Fitting an antibody to a LysR-family helix-turn-helix domain

This site posed a mixed chemical problem. Nonpolar side chains lay beside small polar residues and a strand and loop rich in arginine and lysine, so a binder had to cover greasy surface while accommodating charges and hydrogen-bonding groups. The target was a LysR-family regulatory helix-turn-helix protein from an unclassified Variovorax, possibly a single domain of it. All structures and outcomes here were computed, not measured.

Target sequence: MHQMNSMDMNLLAALDALLSTGSVSAAAERMHLSAPAMSHTLARIREALGDSVLVRAGRKLIPTPRAQAMREPLRRLMADALLLM

Starting antibody Fv: VH: EVQLVESGGALVQPGRSLRLSCAASGFTFSNSEMHWVRQAPGKGLEWVSGIARSGTPMGYADSVKGRFTISRDNAKNSLYLQVNSLRAEDTALYYCVKNEEDDNPYSISYEGFDYWGQGTLVTVSS VL: DIVMTQFPLSLPVTPGEPASISCRSSQSVLLLDIINVLDWYLQKPGQSPQLLIYLASNRASGVPDRFSGSGSGTDFTLKISRVEAEDVGVYYCMQGFDRSTFGQGTRLEIK

Predicted structure:
Amino acid sequence: MHQMNSMDMNLLAALDALLSTGSVSAAAERMHLSAPAMSHTLARIREALGDSVLVRAGRKLIPTPRAQAMREPLRRLMADALLLM
Amino acid sequence: EVQLVESGGALVQPGRSLRLSCAASGFTFSNSEMHWVRQAPGKGLEWVSGIARSGTPMGYADSVKGRFTISRDNAKNSLYLQVNSLRAEDTALYYCVKNEEDDNPYSISYEGFDYWGQGTLVTVSS
Amino acid sequence: DIVMTQFPLSLPVTPGEPASISCRSSQSVLLLDIINVLDWYLQKPGQSPQLLIYLASNRASGVPDRFSGSGSGTDFTLKISRVEAEDVGVYYCMQGFDRSTFGQGTRLEIK
């Protein structure tokens, strides 16, 4: 809620792509971004949310509890946004 | 025991097409990123393309972009590479490779290519 | 594309001696400020490549302790503390940060 003004639809779409593909490279491909651009986009999402979004767990990057909780609401939001367009 | 068995390589004329296949077993195929890497005779390794667990392509090498299409069929434990408009420089041994399995659909695993097949040879010659 | 440059390209080594191979990327391969997506592979004569080191410093399963990786960002090193005859082959670094690219390879030979 507190960071809604710093989030835009492009950041939300990028976050949805990251969480749904399970691959930074695949998300970047879907968004027509380079991997460096996706990394910068994640940094902007982190700042807007005040949350790490993805953290290292041994050999893996996993969603934070907050990012995991956002997954289904975000997917619904993106679906509703497409219906308006 | 992990096995990756490539097939579909052949001797073909320039401009032709082939479909390369990789049959996977001994691991949960749907939990792994899959990739194609090629090696021209006497040359080094070149990454060709990768595909996420979801089936979303992870990109293509500039040398093949627009001509090659990666795909997977998780129900058949199979990886594919459609290779169109073949050129002499596409002559290579094509390896099927996998990344480590990850059973969390929302996590990202960045381990290297832990298993490689033996390769299928594509020769493009007039 | 990210260019990966290895040196040396040819590395003759006396058995039992250490060896060191360097890999430099044209841009940082540090993903999300967390992970150096840099792997090392060995291709022994007549074989498919095999993973040695992933994410700059992690040994793959079954890889002996004499192999170690280090580095961050753009500069990476593979070290073999004591070269054995079975280590002969071509060593490749690979970045997985953006559309994976390999270095040109370092041929390690016993002199």
């Amino acid at each position: 809620m507190h960071q809604m003004n710093s989030m835009d639809m492009n950041l939300l779409a990028a976050l949805d792509a990251l969480l749904s593909t399970g691959s930074v490279s695949a998300a970047a491909e879907r968004m027509h971004l380079s991997a460096p651009a996706m990394s910068h986009t994640l940094a902007r999402i982190r700042e807007a949310l005040g949350d790490s979004v993805l953290v290292r767990a041994g050999r893996k990057l996993i969603p934070t509890p907050r990012a995991q909780a956002m997954r289904e609401p975000l997917r619904r939001l993106m679906a509703d946004a497409l219906l308006l367009m | 025991e992990v096995q990756l068995v490539e097939s579909g390589g052949a001797l073909v004329q320039p401009g032709r097409s082939l479909r390369l296949s990789c049959a996977a077993s001994g691991f949960t195929f749907s939990n792994s990123e899959m990739h194609w890497v090629r090696q021209a005779p006497g040359k080094g390794l070149e990454w060709v393309s990768g595909i996420a667990r979801s089936g979303t392509p992870m990109g293509y090498a500039d040398s093949v972009k627009g001509r090659f299409t990666i795909s997977r069929d998780n129900a058949k434990n199979s990886l594919y590479l459609q290779v169109n408009s073949l050129r002499a420089e596409d002559t290579a041994l094509y390896y099927c490779v996998k990344n480590e399995e990850d059973d969390n659909p929302y996590s990202i695993s960045y381990e290297g290519f832990d298993y490689w097949g033996q390769g299928t040879l594509v020769t493009v010659s007039s | 594309d990210i260019v990966m440059t290895q040196f040396p390209l040819s590395l003759p080594v006396t058995p039992g001696e250490p060896a060191s191979i360097s890999c430099r990327s044209s841009q940082s391969v540090l993903l999300l400020d967390i992970i150096n997506v840099l792997d090392w592979y060995l291709q022994k004569p007549g074989q498919s490549p095999q993973l040695l080191i992933y994410l700059a410093s992690n040994r793959a399963s079954g890889v002996p302790d004499r192999f170690s990786g280090s580095g961050s960002g753009t500069d990476f090193t593979l070290k073999i503390s004591r070269v054995e005859a079975e280590d002969v082959g071509v060593y490749y670094c690979m970045q997985g940060f953006d559309r994976s690219t390999f270095g040109q390879g370092t041929r390690l030979e016993i002199k």

Binder residues are marked HC (heavy chain) or LC (light chain), and unmarked residues belong to the target. Numbering is sequential along each chain. Each trial altered the incumbent, the best design so far.

Trial 1. HC D102→N changed an aspartate salt-bridged to K60, and LC L32→F a leucine lying against S39 and L42. The variant's predicted binding was judged better, and it became the incumbent. The asparagine hydrogen-bonded to K60, while the phenylalanine also reached V24, L54 and L61 and formed backbone hydrogen bonds with S39 and R46. The ring probably filled a nonpolar pocket more fully, although neither mutation was tested alone.

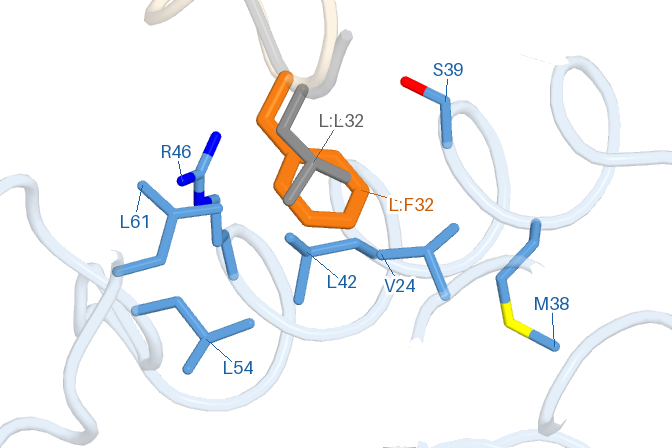
LC L32→F among target V24, S39, L42, L54 and L61, with the old side chain gray, the new one orange and the target blue. Only one of the repeated predictions is pictured each time, with dashes for its possible hydrogen bonds; a bond that most other predictions lack is treated as absent in the text.

Trial 2. LC L55→W replaced a leucine resting on R59. Modelled association seemed to deteriorate, and the incumbent stayed. The tryptophan touched both R56 and R59, but LC I35 lost R56. The large ring may have displaced a neighbor's contact for little return.

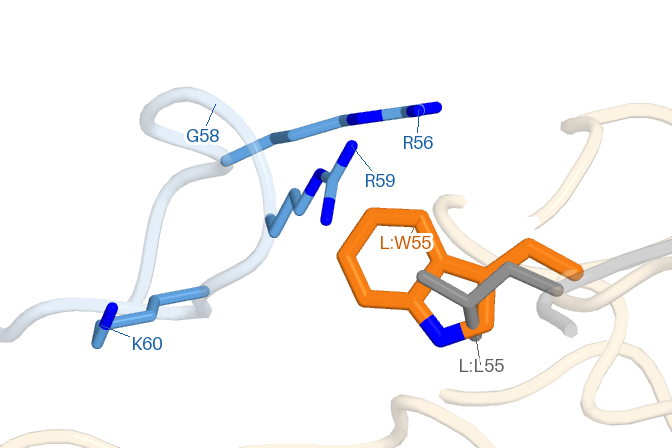
LC L55→W near target R56 and R59.

Trial 3. HC E33→A shortened a glutamate that grazed G22 and S23, and LC L31→S replaced a leucine against V24. For predicted binding, the pair was very harmful and was discarded. No reliable complex emerged. Loss of nonpolar cover over V24 was a possible cause, but the mutations could not be separated.

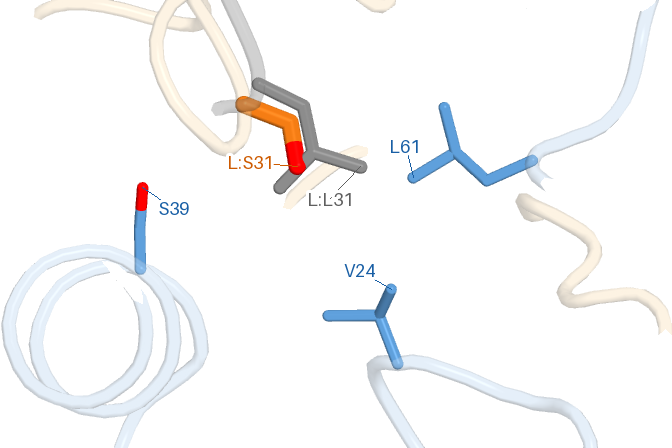
LC L31→S near target V24, S39 and L61.

Trial 4. LC L55→Y again replaced the leucine on R59. Computed binding was judged equivalent, so the incumbent remained. The tyrosine met R56 and R59 and hydrogen-bonded to the R59 backbone, and HC E111 regained a salt bridge to R59. LC F32, however, lost its bond to S39, so gains and losses may have cancelled.

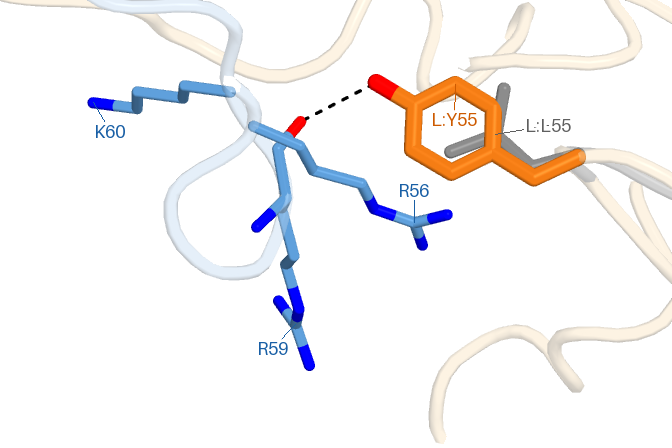
LC L55→Y beside target R56, R59 and K60.

Trial 5. HC Y110→I replaced a tyrosine then touching V24, and LC L55→A trimmed the leucine on R59. Predicted association seemed to improve, and both were carried forward. The isoleucine lay against R59 and L61 and paired its backbone with that of R59. The alanine only brushed R56, which gained a hydrogen bond from LC N58. Together, the smaller side chains perhaps let the loops settle closer.

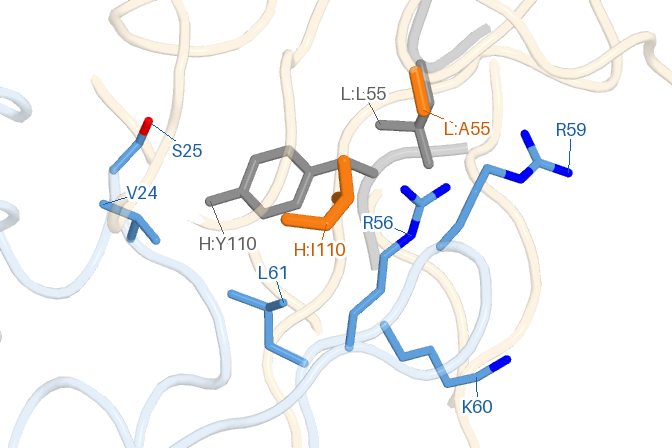
HC Y110→I and LC L55→A with target V24, R56, R59 and L61.

Trial 6. HC G59→I added a side chain where glycine had scarcely reached E29, and LC N58→H replaced the asparagine bonded to R56. The pair was predicted to harm binding and was dropped. Histidine kept the bond, but isoleucine hardly touched S25, and HC T56 and HC M58 lost their contacts at S25 or A26. The branched residue may have distorted CDR-H2.

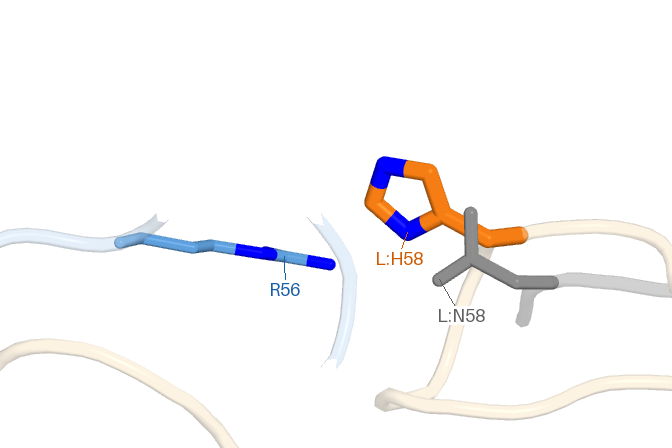
LC N58→H beside target R56.

Trial 7. LC L31→F enlarged the leucine on V24, and LC Y54→E replaced a framework tyrosine lying against R59. Predicted binding was judged far worse, and neither was kept. The phenylalanine added S39 and L61, and the glutamate formed a salt bridge with R59. Yet R59 lost its contacts with HC E100, the HC I110 backbone and HC D114, suggesting that the new acid competed with existing partners.

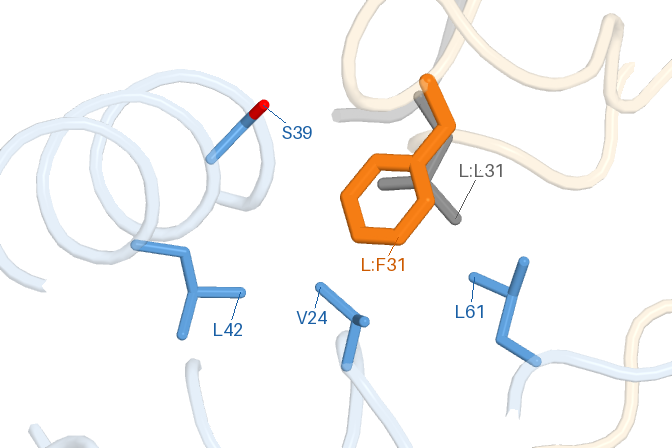
LC L31→F among target V24, S39, L42 and L61.

Trial 8. HC E33→Y enlarged the glutamate near G22 and S23, and HC I110→L changed the isoleucine on R59 and L61. Modelled association seemed to deteriorate sharply, and the incumbent stood. Leucine preserved the isoleucine's contacts, while tyrosine bonded to the G22 backbone and pressed on S23. HC M58 lost A26, hinting at crowding, but the contacts did not explain so large a decline.

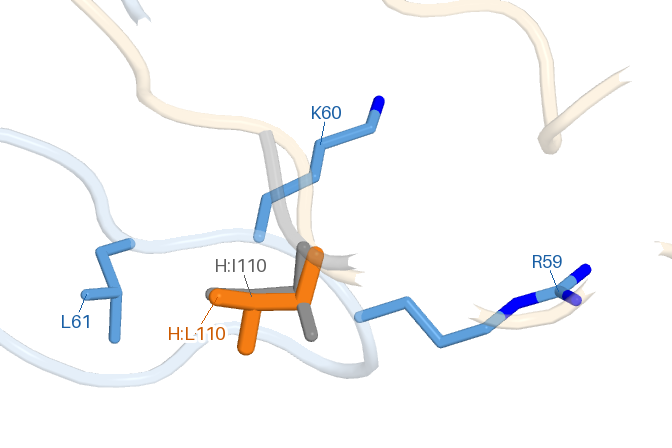
HC I110→L with target R59, K60 and L61.

Trial 9. HC I110→A alone shortened the isoleucine on R59 and L61. For computed binding, this was harmful, and isoleucine was retained. The backbone bond to R59 survived, but the side-chain packing vanished, which suggested that the nonpolar contact itself mattered.

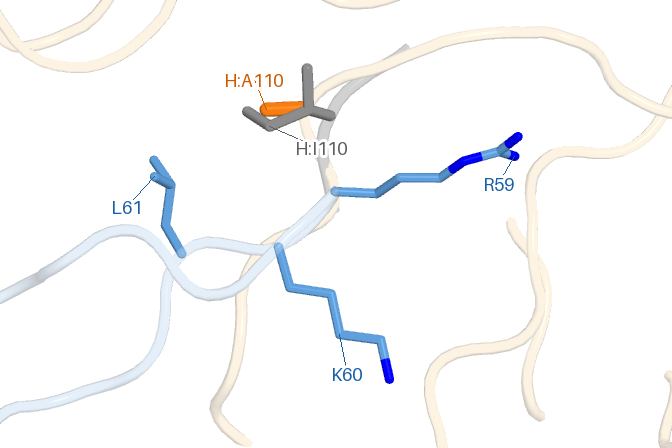
HC I110→A with target R59, K60 and L61.

Trial 10. HC I110→Y restored tyrosine in place of that isoleucine, and LC F32→W enlarged the ring enclosed by L18, V24, L42, L54 and L61. Predicted binding was judged far worse, and both were rejected. The complex could not be modelled with confidence. Because the tyrosine had coexisted with LC F32 earlier, an oversized tryptophan was the likelier, though unproven, cause.

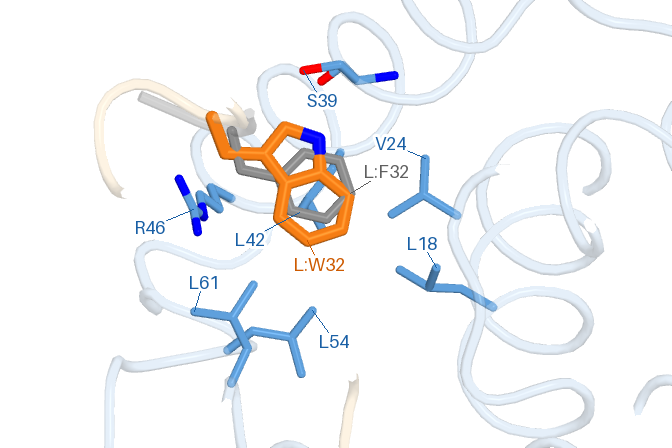
LC F32→W among target L18, V24, L42, L54 and L61.

Trial 11. HC G112→P replaced a glycine whose backbone bonded to R59, and LC Y54→R replaced the tyrosine against the same arginine. Predicted association seemed to weaken, leaving the incumbent in place. Proline, which has no backbone NH, made no lasting contact, and the new arginine put positive charge beside R59. Either change could have disturbed R59, which also lost its backbone bond to HC I110.

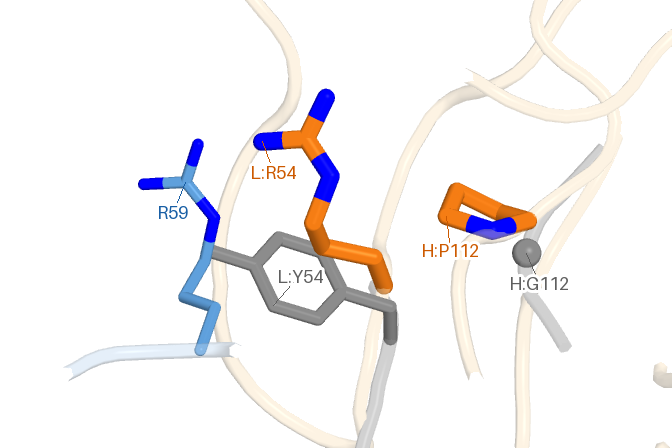
LC Y54→R and HC G112→P around target R59.

Trial 12. HC D114→P removed an aspartate salt-bridged to R59, and LC F32→Y added a hydroxyl to the ring in the nonpolar pocket. For modelled binding, the pair was very harmful and was set aside. Proline made no stable contact, tyrosine lost L18 and the bond to S39, and HC I108 and HC S109 lost contacts nearby. Burying a hydroxyl and removing the aspartate were both plausible costs.

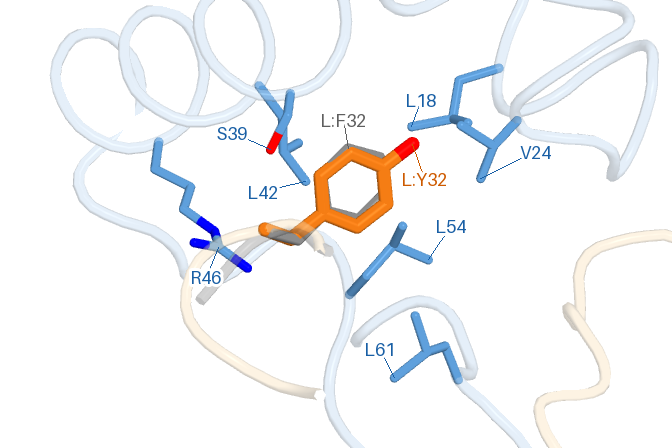
LC F32→Y among target L18, V24, S39, L42 and L61.

Trial 13. HC E33→D shortened the glutamate near G22 and S23, and HC E111→N replaced one that now only skimmed R59. Computed binding was judged better, giving a new incumbent. Aspartate remained marginal at S23, while asparagine hydrogen-bonded to S25. HC R53 and HC S54 gained bonds to the backbones of G22 and T21. This polar fit apparently outweighed the loss of the HC I110 backbone bond to R59.

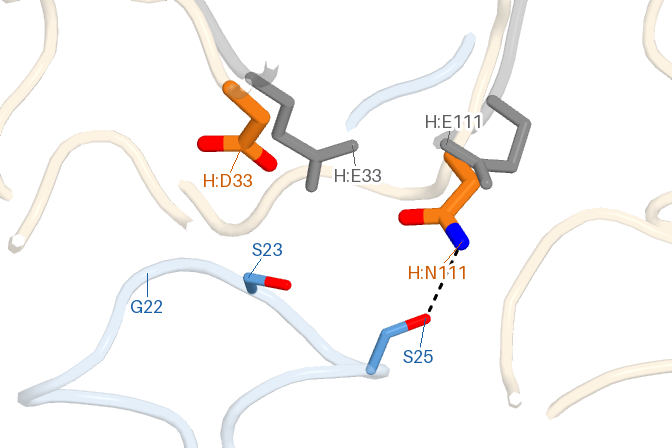
HC E33→D and HC E111→N near target G22, S23 and S25.

Trial 14. HC I108→S replaced an isoleucine that touched L18, G22, S23, V24 and L54 and paired its backbone with L61, and HC D114→I removed the aspartate bridging to R59. Predicted association seemed to deteriorate greatly, and neither was adopted. Serine made only glancing contact, and the new isoleucine made none that persisted. The pair probably sacrificed both a nonpolar anchor and a useful charge pair.

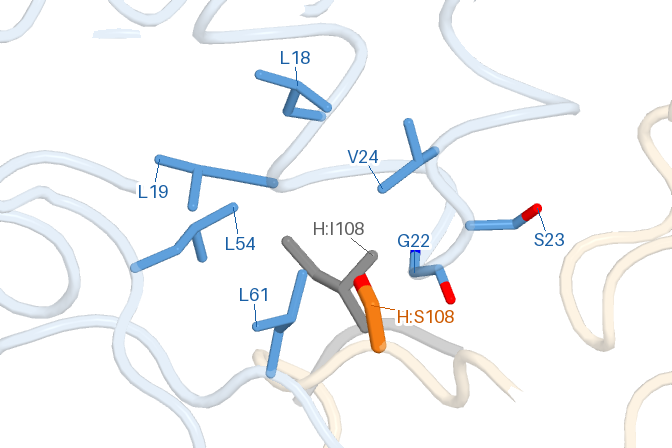
HC I108→S near target L18, G22, S23, V24 and L54.

Trial 15. LC Y54→D alone replaced the tyrosine on R59. It was predicted to harm binding, so tyrosine stayed. Aspartate formed a salt bridge with R59, but HC E100 lost that arginine and the CDR-H2 bonds to T21 and G22 disappeared. With glutamate and arginine also appearing in poorer variants, this position seemed to suit a neutral ring better than either charge.

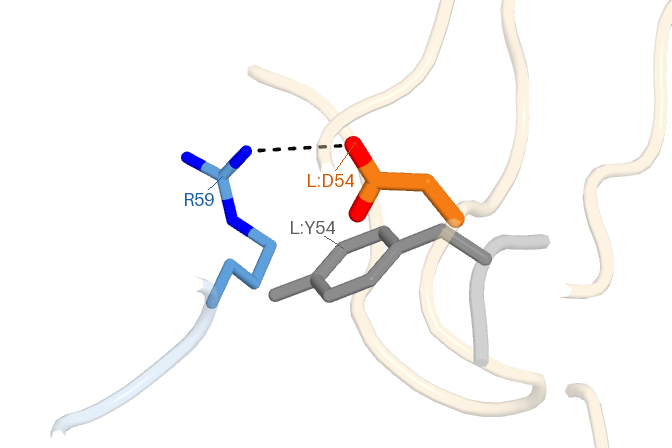
LC Y54→D beside target R59.

Trial 16. LC F97→T replaced a phenylalanine resting on A35. The variant's predicted binding was judged better, and it became the incumbent. Threonine only lightly touched V24, S25 and A35, while LC I34 shifted from R56 to V55 and LC N58 lost its bond to R56. The contacts offered no clear explanation, though removing bulk may have eased the fit.

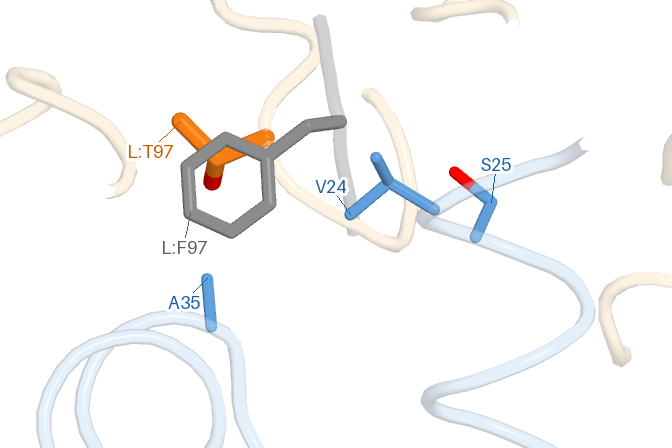
LC F97→T near target V24, S25 and A35.

Trial 17. HC A52→Y enlarged an alanine at the fringe of T21, S23 and A26, and HC G59→N replaced the glycine near E29. Modelled association seemed to deteriorate steeply, and both were dropped. Tyrosine hydrogen-bonded to S23 and the A26 backbone, and asparagine found no steady partner. HC S54 and HC T56 both lost T21, suggesting that CDR-H2 had been pushed aside.

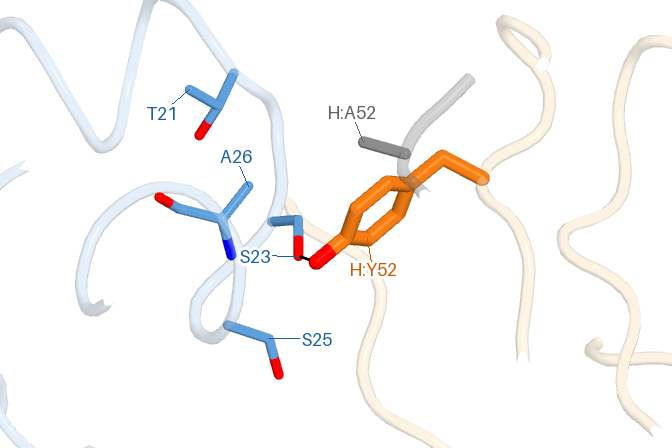
HC A52→Y among target T21, S23, S25 and A26.

Trial 18. HC S107→R lengthened a serine loosely adjoining G22 and the stretch from K60 to P63. For predicted binding, this was inconsequential, and the incumbent remained. Arginine lay along K60 and I62, but HC R53 lost its bond to G22 and HC I108 lost V24, perhaps offsetting the gain.

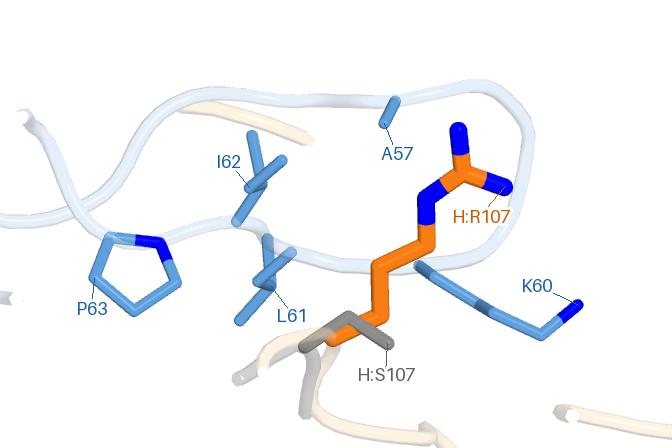
HC S107→R beside target K60, L61, I62 and P63.

The best design came from trial 16 and carried HC E33→D, HC D102→N, HC Y110→I, HC E111→N, LC L32→F, LC L55→A and LC F97→T. Its interface was modelled with confidence, and its predicted binding was far better than that of the starting antibody.

Final sequences: VH: EVQLVESGGALVQPGRSLRLSCAASGFTFSNSDMHWVRQAPGKGLEWVSGIARSGTPMGYADSVKGRFTISRDNAKNSLYLQVNSLRAEDTALYYCVKNEENDNPYSISINGFDYWGQGTLVTVSS VL: DIVMTQFPLSLPVTPGEPASISCRSSQSVLLFDIINVLDWYLQKPGQSPQLLIYAASNRASGVPDRFSGSGSGTDFTLKISRVEAEDVGVYYCMQGTDRSTFGQGTRLEIK

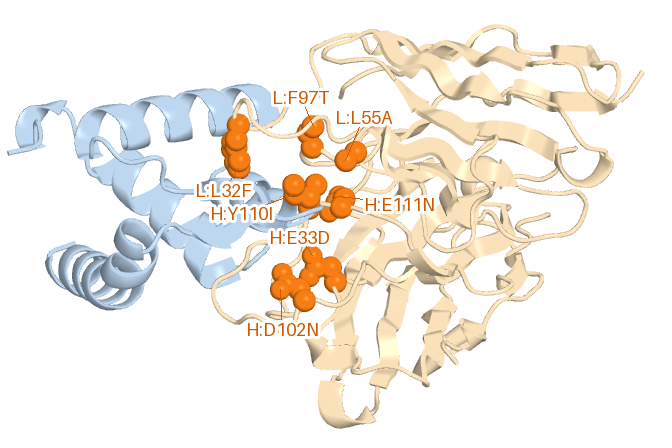
The whole final complex, with the target pale blue, the binder pale orange and side chains that differ from the start shown as orange spheres.

The predictions favored a close-fitting nonpolar core on L18, V24, L42, L54 and L61, supplied by phenylalanine at LC 32, isoleucine at HC 108 and HC 110, and leucine at LC 31. Around R59 and K60, they favored a neutral ring at LC 54 and retention of the acids at HC 100 and HC 114. Small polar residues, including HC S54, HC S109 and HC N111, suited the hydrogen-bonding groups from T21 to S25, and the best design had small side chains at LC 55 and LC 97.

The predictions disfavored charge at LC 54, tryptophan at LC 55 and alanine at HC 110. Less certainly, since these mutations came in pairs, they also disfavored a larger or more polar ring at LC 32, serine in the nonpolar core, proline at HC 112 or HC 114, and added bulk at HC 33, HC 52 or HC 59. A new salt bridge or hydrogen bond was generally not favored when it cost established contacts nearby.